Interviewer: How does a small binder grip a helical surface where greasy side chains lie among charges of both signs? That is the problem posed by this site on a putative pterin-4-alpha-carbinolamine dehydratase from Actinomycetota.

The target sequence is: MHHFNSGWFNVNVTSVGEEENGGGTTLAGWAEDAAGLHRDFQFSDFTTAWRFMGLVATAAERTDHHPDWSNSYNQVSITLISHDVGKVTGRDRRLAALIDEIHHTVSVEDR

The starting design, a 64-residue minibinder, is: NNKIDFSEEQVAGAYRVKKSLTEMLDSVVRSGGSEMLAEYLAMRIEMMEELIVFMLEKRLENAQ

Modelled complex:
Amino acid sequence: MHHFNSGWFNVNVTSVGEEENGGGTTLAGWAEDAAGLHRDFQFSDFTTAWRFMGLVATAAERTDHHPDWSNSYNQVSITLISHDVGKVTGRDRRLAALIDEIHHTVSVEDR
Amino acid sequence: NNKIDFSEEQVAGAYRVKKSLTEMLDSVVRSGGSEMLAEYLAMRIEMMEELIVFMLEKRLENAQ
């Protein structure tokens, strides 16, 4: 598993999140540092990555909270940070959880 | 508990409908079909995206 940053929250979030959040509100796979919450996603092809991004965009509009992100073919890189306060907040963590649910839905149906 | 809730399969079903609508729109566009039909399909796709995200929001709320 790749992490953007080997920062101080990486290990703790993964370990604690699995036990406490088995119901789907986990930050497993997200790395936190001073620049935000980071995760990369990879899909079978561009069309699938684009469908994922469309749902993430819808989520961002519904919550009025938008990621810093990029796409390269079948890969999507997402960074979440609350720019108004310059740090990771609950808004970022809630959107991360929702993105993880979107990713699960897309991945199950990606064939 | 009378929470609004959705199963994983209900979400998957909604996503499959969105995929089907997207394929239909692509077919209409590639065939040089009606602009009005393409706009209608695009609107229906957006509605399905809103529904899917709403369903997932509720699943997360209910998992807490």
């Amino acid at each position: 598993m790749h992490h953007f940053n080997s920062g101080w929250f990486n290990v703790n979030v993964t370990s604690v999140g699995e036990e406490e959040n088995g119901g789907g509100t986990t930050l497993a796979g997200w790395a936190e540092d001073a620049a935000g919450l980071h995760r990369d996603f990879q899909f079978s092809d561009f069309t699938t990555a684009w469908r994922f991004m469309g749902l993430v965009a819808t989520a961002a509009e519904r919550t009025d909270h938008h990621p810093d992100w990029s796409n390269s073919y079948n890969q999507v890189s997402i960074t979440l940070i609350s720019h108004d306060v310059g740090k990771v907040t609950g808004r970022d963590r809630r959107l991360a959880a929702l993105i993880d649910e979107i990713h699960h839905t897309v991945s199950v149906e990606d064939r | 508990n009378n929470k609004i809730d959705f199963s994983e399969e209900q979400v998957a079903g909604a996503y499959r409908v969105k995929k089907s609508l997207t394929e239909m729109l692509d077919s209409v566009v590639r065939s040089g079909g009606s602009e009005m039909l393409a706009e209608y399909l695009a609107m229906r796709i957006e509605m399905m995206e809103e529904l899917i995200v709403f369903m997932l929001e509720k699943r997360l709320e209910n998992a807490q």

Designer: The binder meets the site with two helices. The first lies against the target's Arg51, Leu55 and the stretch from His104 to Glu109, while the second runs from Leu55 past Arg62 to Leu98 and Ile102. All structures and changes in binding discussed here are computed, and none is confirmed by measurement. Each trial is compared with the parent sequence, the best design up to that point.

Interviewer: What does Lys19Arg do in the binder's first helix?

Designer: It is predicted to improve binding. Lysine rests against the target's Arg51, close to a like charge. Arginine does too, but also hydrogen-bonds to the target's Glu109 backbone and forms a salt bridge with Asp110. Those links may offset the repulsion, and Arg19 enters the parent sequence.

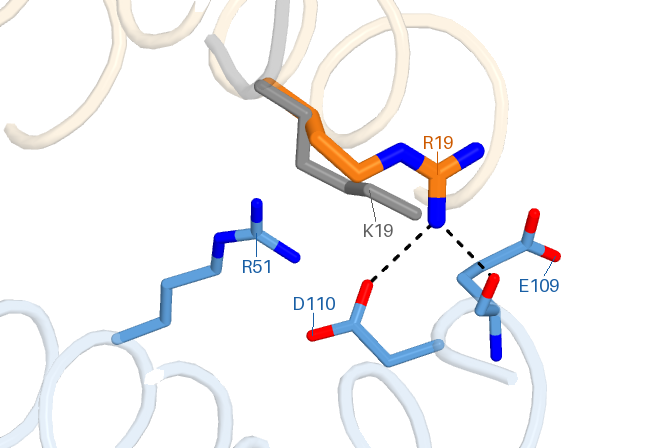
Lys19Arg is shown with the old side chain in gray, the new one in orange, and the target's Arg51, Glu109 and Asp110 in blue. Throughout, dashed lines are the polar contacts of just the one model drawn; only those that persist from model to model count as bonds in the text.

Interviewer: And Glu50Gly, in the second helix?

Designer: It ranks about the same and is not kept. Glutamate lies against the target's Thr58 and pairs with Arg62, whereas glycine hardly reaches either. That salt bridge appears dispensable.

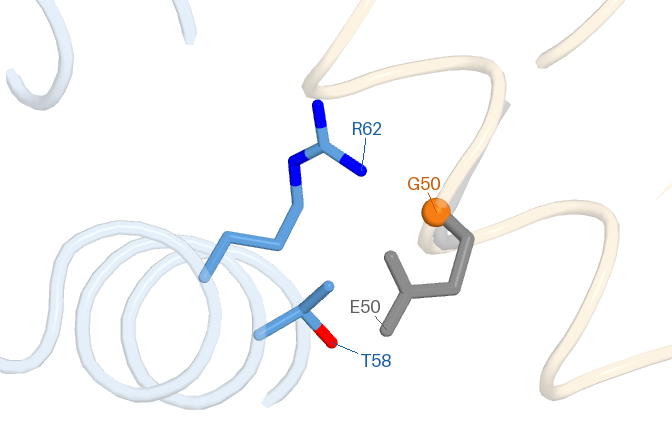
Glu50Gly is shown beside the target's Thr58 and Arg62.

Interviewer: What happens with Arg19Ile?

Designer: Predicted binding is essentially unchanged, so arginine stays. Isoleucine still touches the target's Arg51 but gives up the links to Glu109 and Asp110. The binder's Ala12 also leaves Glu109, and its Tyr15 leaves Asp110. Removing the positive charge beside Arg51 may compensate, so this position seems to benefit from either added polar bonds or less repulsion.

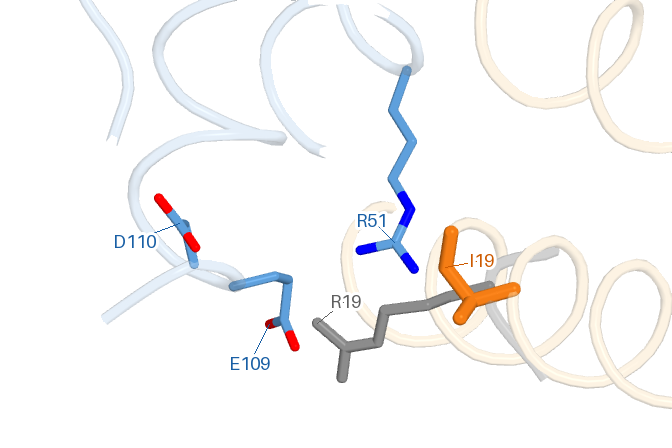
Arg19Ile is shown with the target's Arg51, Glu109 and Asp110.

Interviewer: How does Leu60Ile fare?

Designer: It is expected neither to help nor to hurt. Both isomers sit against the target's Ala97, Leu98 and Glu101, suggesting that this patch accepts either branching pattern. Leucine remains.

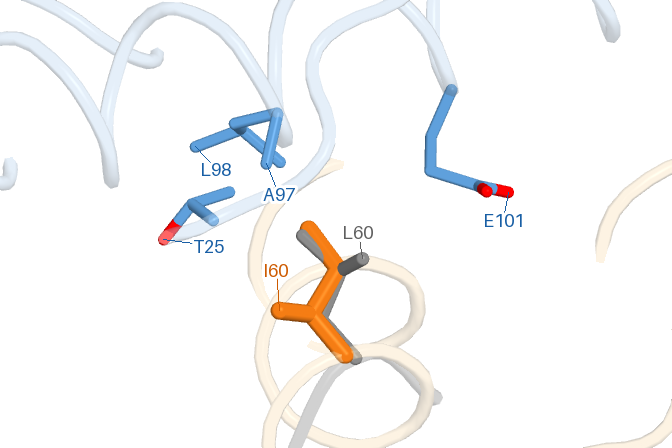
Leu60Ile is shown near the target's Ala97, Leu98 and Glu101.

Interviewer: What about Glu50Thr?

Designer: The ranking hardly moves, and glutamate stays. Threonine touches the target's Arg62 but loses the salt bridge and the contact with Thr58. Together with glycine, it suggests that little depends on this side chain.

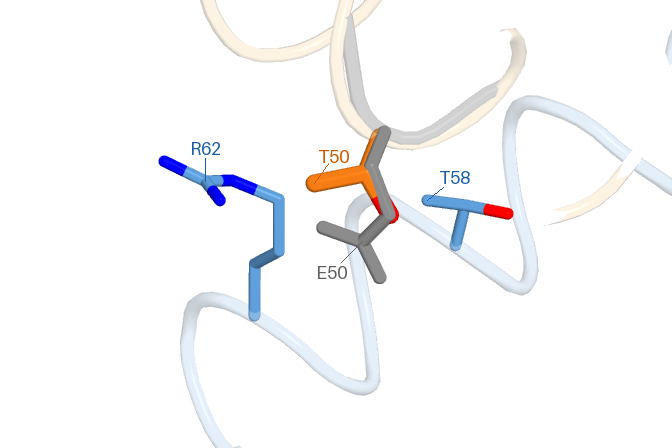
Glu50Thr is shown next to the target's Thr58 and Arg62.

Interviewer: What comes of Val53Phe, a larger hydrophobic side chain?

Designer: It is predicted to impair binding severely and is dropped. Valine nestles against the target's Thr58, Ala59 and Arg62. The variant has no reliable modelled placement, so its contacts are unknown, but a ring probably needs more room than the target's helix leaves here.

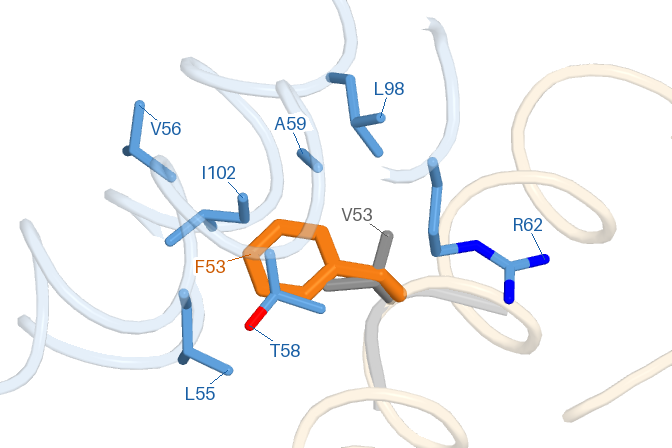
Val53Phe is laid onto the earlier design's pose, near the target's Thr58, Ala59 and Arg62.

Interviewer: And the trial of Glu57Asn?

Designer: This mutation is expected to reduce affinity, so it is left out. Glutamate forms a salt bridge with the target's Arg62 and leans on Leu98. The shorter, neutral asparagine trades both for a hydrogen bond to Arg94, apparently a poor exchange. Glu57 thus seems to matter more than the binder's Glu50, although they share a salt-bridge partner.

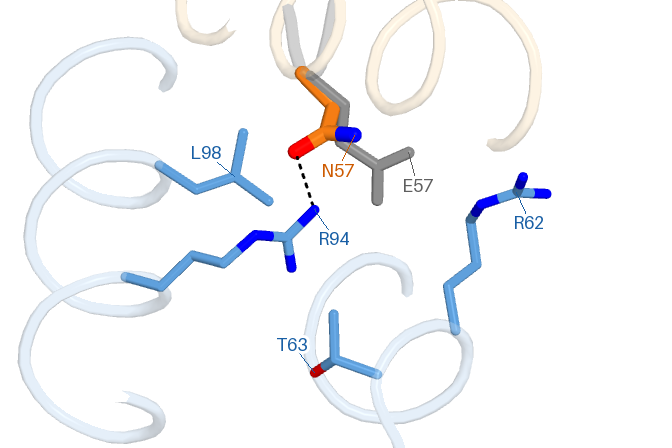
Glu57Asn is shown with the target's Arg62, Arg94 and Leu98.

Interviewer: What does Leu56Glu do?

Designer: It ranks far worse and is discarded. Leucine lies against the target's Glu101 and Ile102, while the variant cannot be placed with confidence. A carboxylate here would probably lose water beside the greasy Ile102 and face a like charge on Glu101.

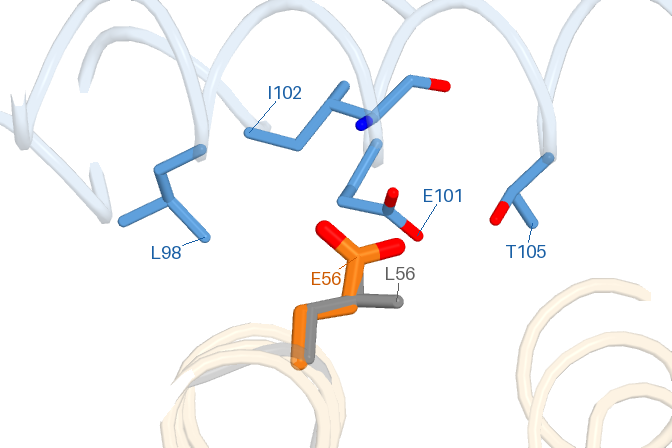
Leu56Glu is laid onto the earlier design's pose, near the target's Glu101 and Ile102.

Interviewer: And Leu56Ile?

Designer: No real change in affinity is predicted. Isoleucine keeps the contacts with the target's Glu101 and Ile102, though the binder's Val11 loses touch with Thr105. Nonpolar character seems more important here than exact shape. The parent sequence retains leucine.

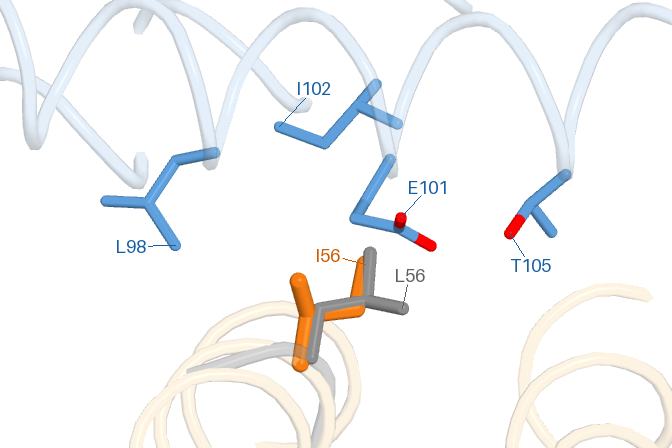
Leu56Ile is shown among the target's Leu98, Glu101, Ile102 and Thr105.

Interviewer: How does Thr22His fare, back on the first helix?

Designer: It is expected to enhance affinity and is carried forward. Threonine makes no lasting contact, whereas histidine reaches the target's Arg51. The binder's Tyr15 now hydrogen-bonds to that arginine, Lys18 touches it, and Arg19 no longer holds its charge so close. The binder's Glu49 also meets the target's Gly54. The ring may settle Arg51 into a position that suits several neighbors.

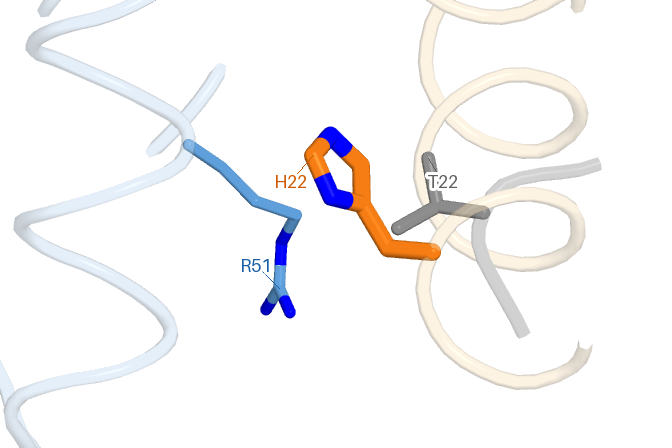
Thr22His is shown beside the target's Arg51.

Interviewer: What about Glu8Asp?

Designer: It ranks level with the parent sequence and is not adopted. The shorter acid loses glutamate's hydrogen bond to the target's His104 and finds no stable replacement, so that bond probably contributes little.

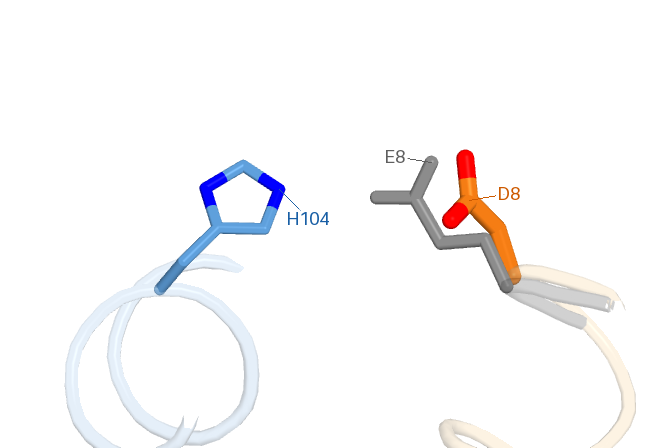
Glu8Asp is shown with the target's His104.

Interviewer: What happens with Val53Glu?

Designer: It is expected to hurt greatly, so valine stays. In this parent sequence, valine contacts the target's Leu55, Thr58, Ala59 and Arg62. The variant yields no trustworthy arrangement, despite a possible charge partner in Arg62. Considering phenylalanine too, I infer a tight, largely nonpolar space that suits neither bulk nor charge.

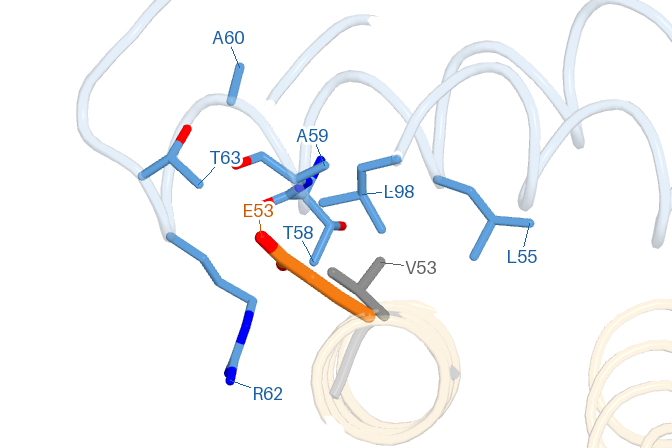
Val53Glu is laid onto the earlier design's pose, near the target's Leu55, Thr58, Ala59 and Arg62.

Interviewer: And Ile52Leu?

Designer: It ranks worse and is set aside. Both side chains touch the target's Leu55, so the direct contact does not explain the result. The binder's Lys18 does lose its contact with the target's Arg51, which may point to an indirect effect.

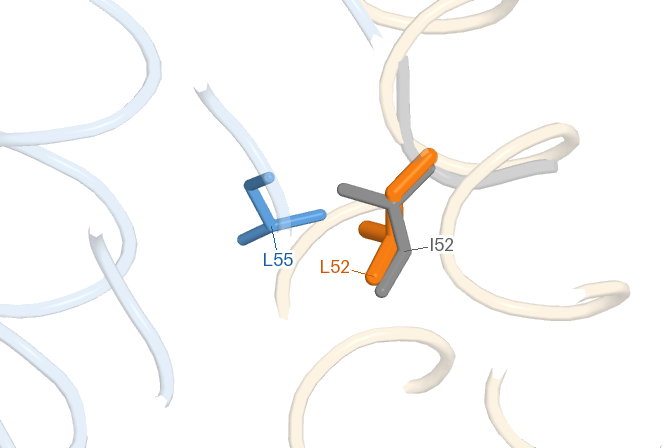
Ile52Leu is shown against the target's Leu55.

Interviewer: What does Lys18Tyr do?

Designer: It is predicted to improve binding and joins the parent sequence. Tyrosine keeps lysine's contacts with the target's Arg51 and Leu55 and adds a hydrogen bond to the Arg51 backbone. A neutral ring plausibly suits an arginine and a leucine better than a positive side chain does. The gain comes even though the binder's Ala12 parts from the target's Glu109, and Tyr15 from Asp110.

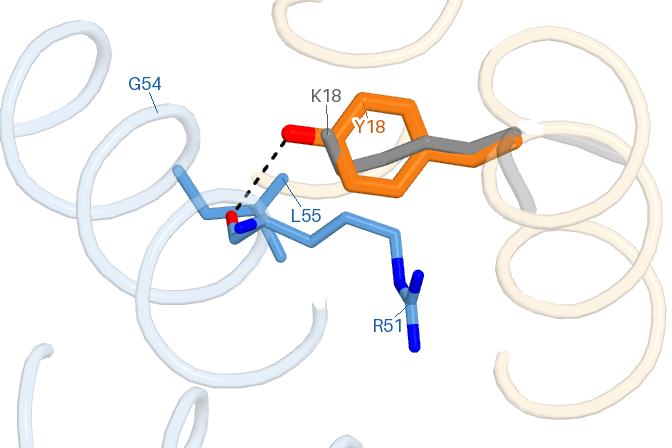
Lys18Tyr is shown with the target's Arg51, Gly54 and Leu55.

Interviewer: And Tyr18Arg at that same position?

Designer: A large loss of affinity is predicted, so tyrosine stays. Arginine makes the same contacts, including the backbone hydrogen bond, so that bond alone is not enough. Elsewhere, the binder's Glu50 gains contact with the target's Arg62, but Tyr15 loses its hydrogen bond to Arg51, Arg16 no longer rests on Glu109, and Glu49 leaves Gly54. Positive charge beside the target's Arg51 may be the trouble, which fits lysine also ranking below tyrosine.

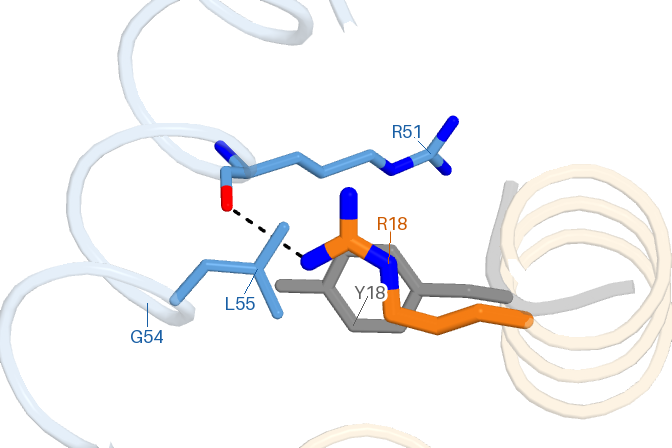
Tyr18Arg is shown near the target's Arg51, Gly54 and Leu55.

Interviewer: How does Arg16His fare?

Designer: Binding is predicted to stay much the same, and arginine is retained. Histidine still lies against the target's Glu109, with a hydrogen bond replacing the salt bridge. Either polar partner seems adequate.

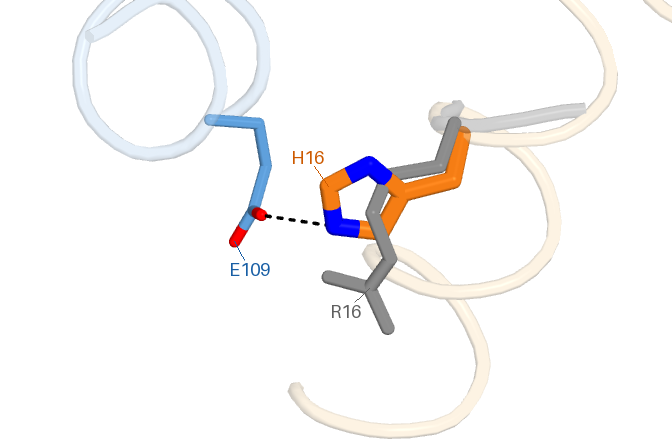
Arg16His is shown beside the target's Glu109.

Interviewer: What does Ile52Leu do now that the binder carries Tyr18?

Designer: This time it ranks about the same and is not kept. Leucine again preserves the contact with the target's Leu55. The two parent sequences differ only at position 18, so tyrosine may hold its place against the target's Arg51 more steadily than lysine does when position 52 changes.

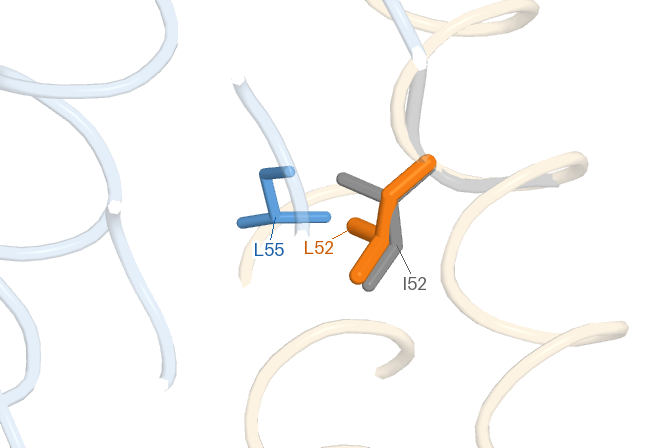
Ile52Leu is shown with the target's Leu55.

Interviewer: Which design comes out best overall?

Designer: The one carrying Lys18Tyr+Lys19Arg+Thr22His. It ranks far better than the start, and its interface is predicted with confidence. All three mutations lie on the first helix and touch the target's Arg51. In this model, the binder's Arg19 makes its salt bridge with the target's Glu109.

Its sequence is: NNKIDFSEEQVAGAYRVYRSLHEMLDSVVRSGGSEMLAEYLAMRIEMMEELIVFMLEKRLENAQ

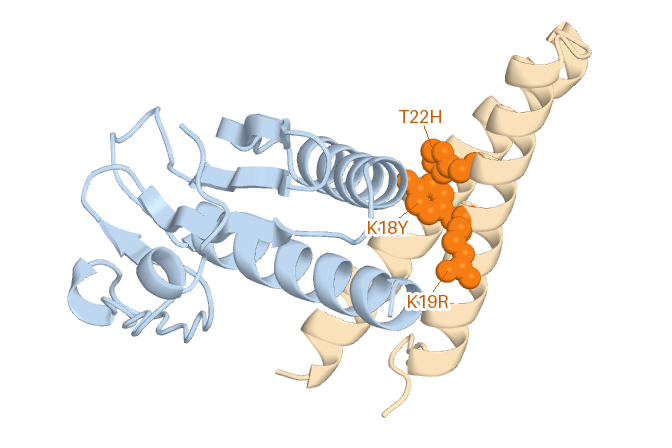
The final complex is shown with the target in pale blue, the binder in pale orange, and the side chains that differ from the start as orange spheres.

Interviewer: So what does this target want from a binder?

Designer: The predictions favor a nonpolar core on the second helix: a small valine at 53 against the target's Thr58 and Ala59, and leucine or isoleucine at 56 and 60, facing Ile102 and Leu98. Beside it, they prefer glutamate at 57, paired with the target's Arg62. Isoleucine is the safer choice at 52.

On the first helix, they favor surrounding the target's Arg51 with rings, tyrosine at 18 and histidine at 22. The binder's Tyr15 spans the target's Arg51, Leu55 and Thr105, although no trial tests its importance. Arginine or isoleucine serves at 19, and positions 8, 16 and 50 tolerate the replacements tried.

The changes they disfavor are a bulky ring at 53, an acid at 53 or 56, a short neutral amide at 57, and a positive side chain at 18.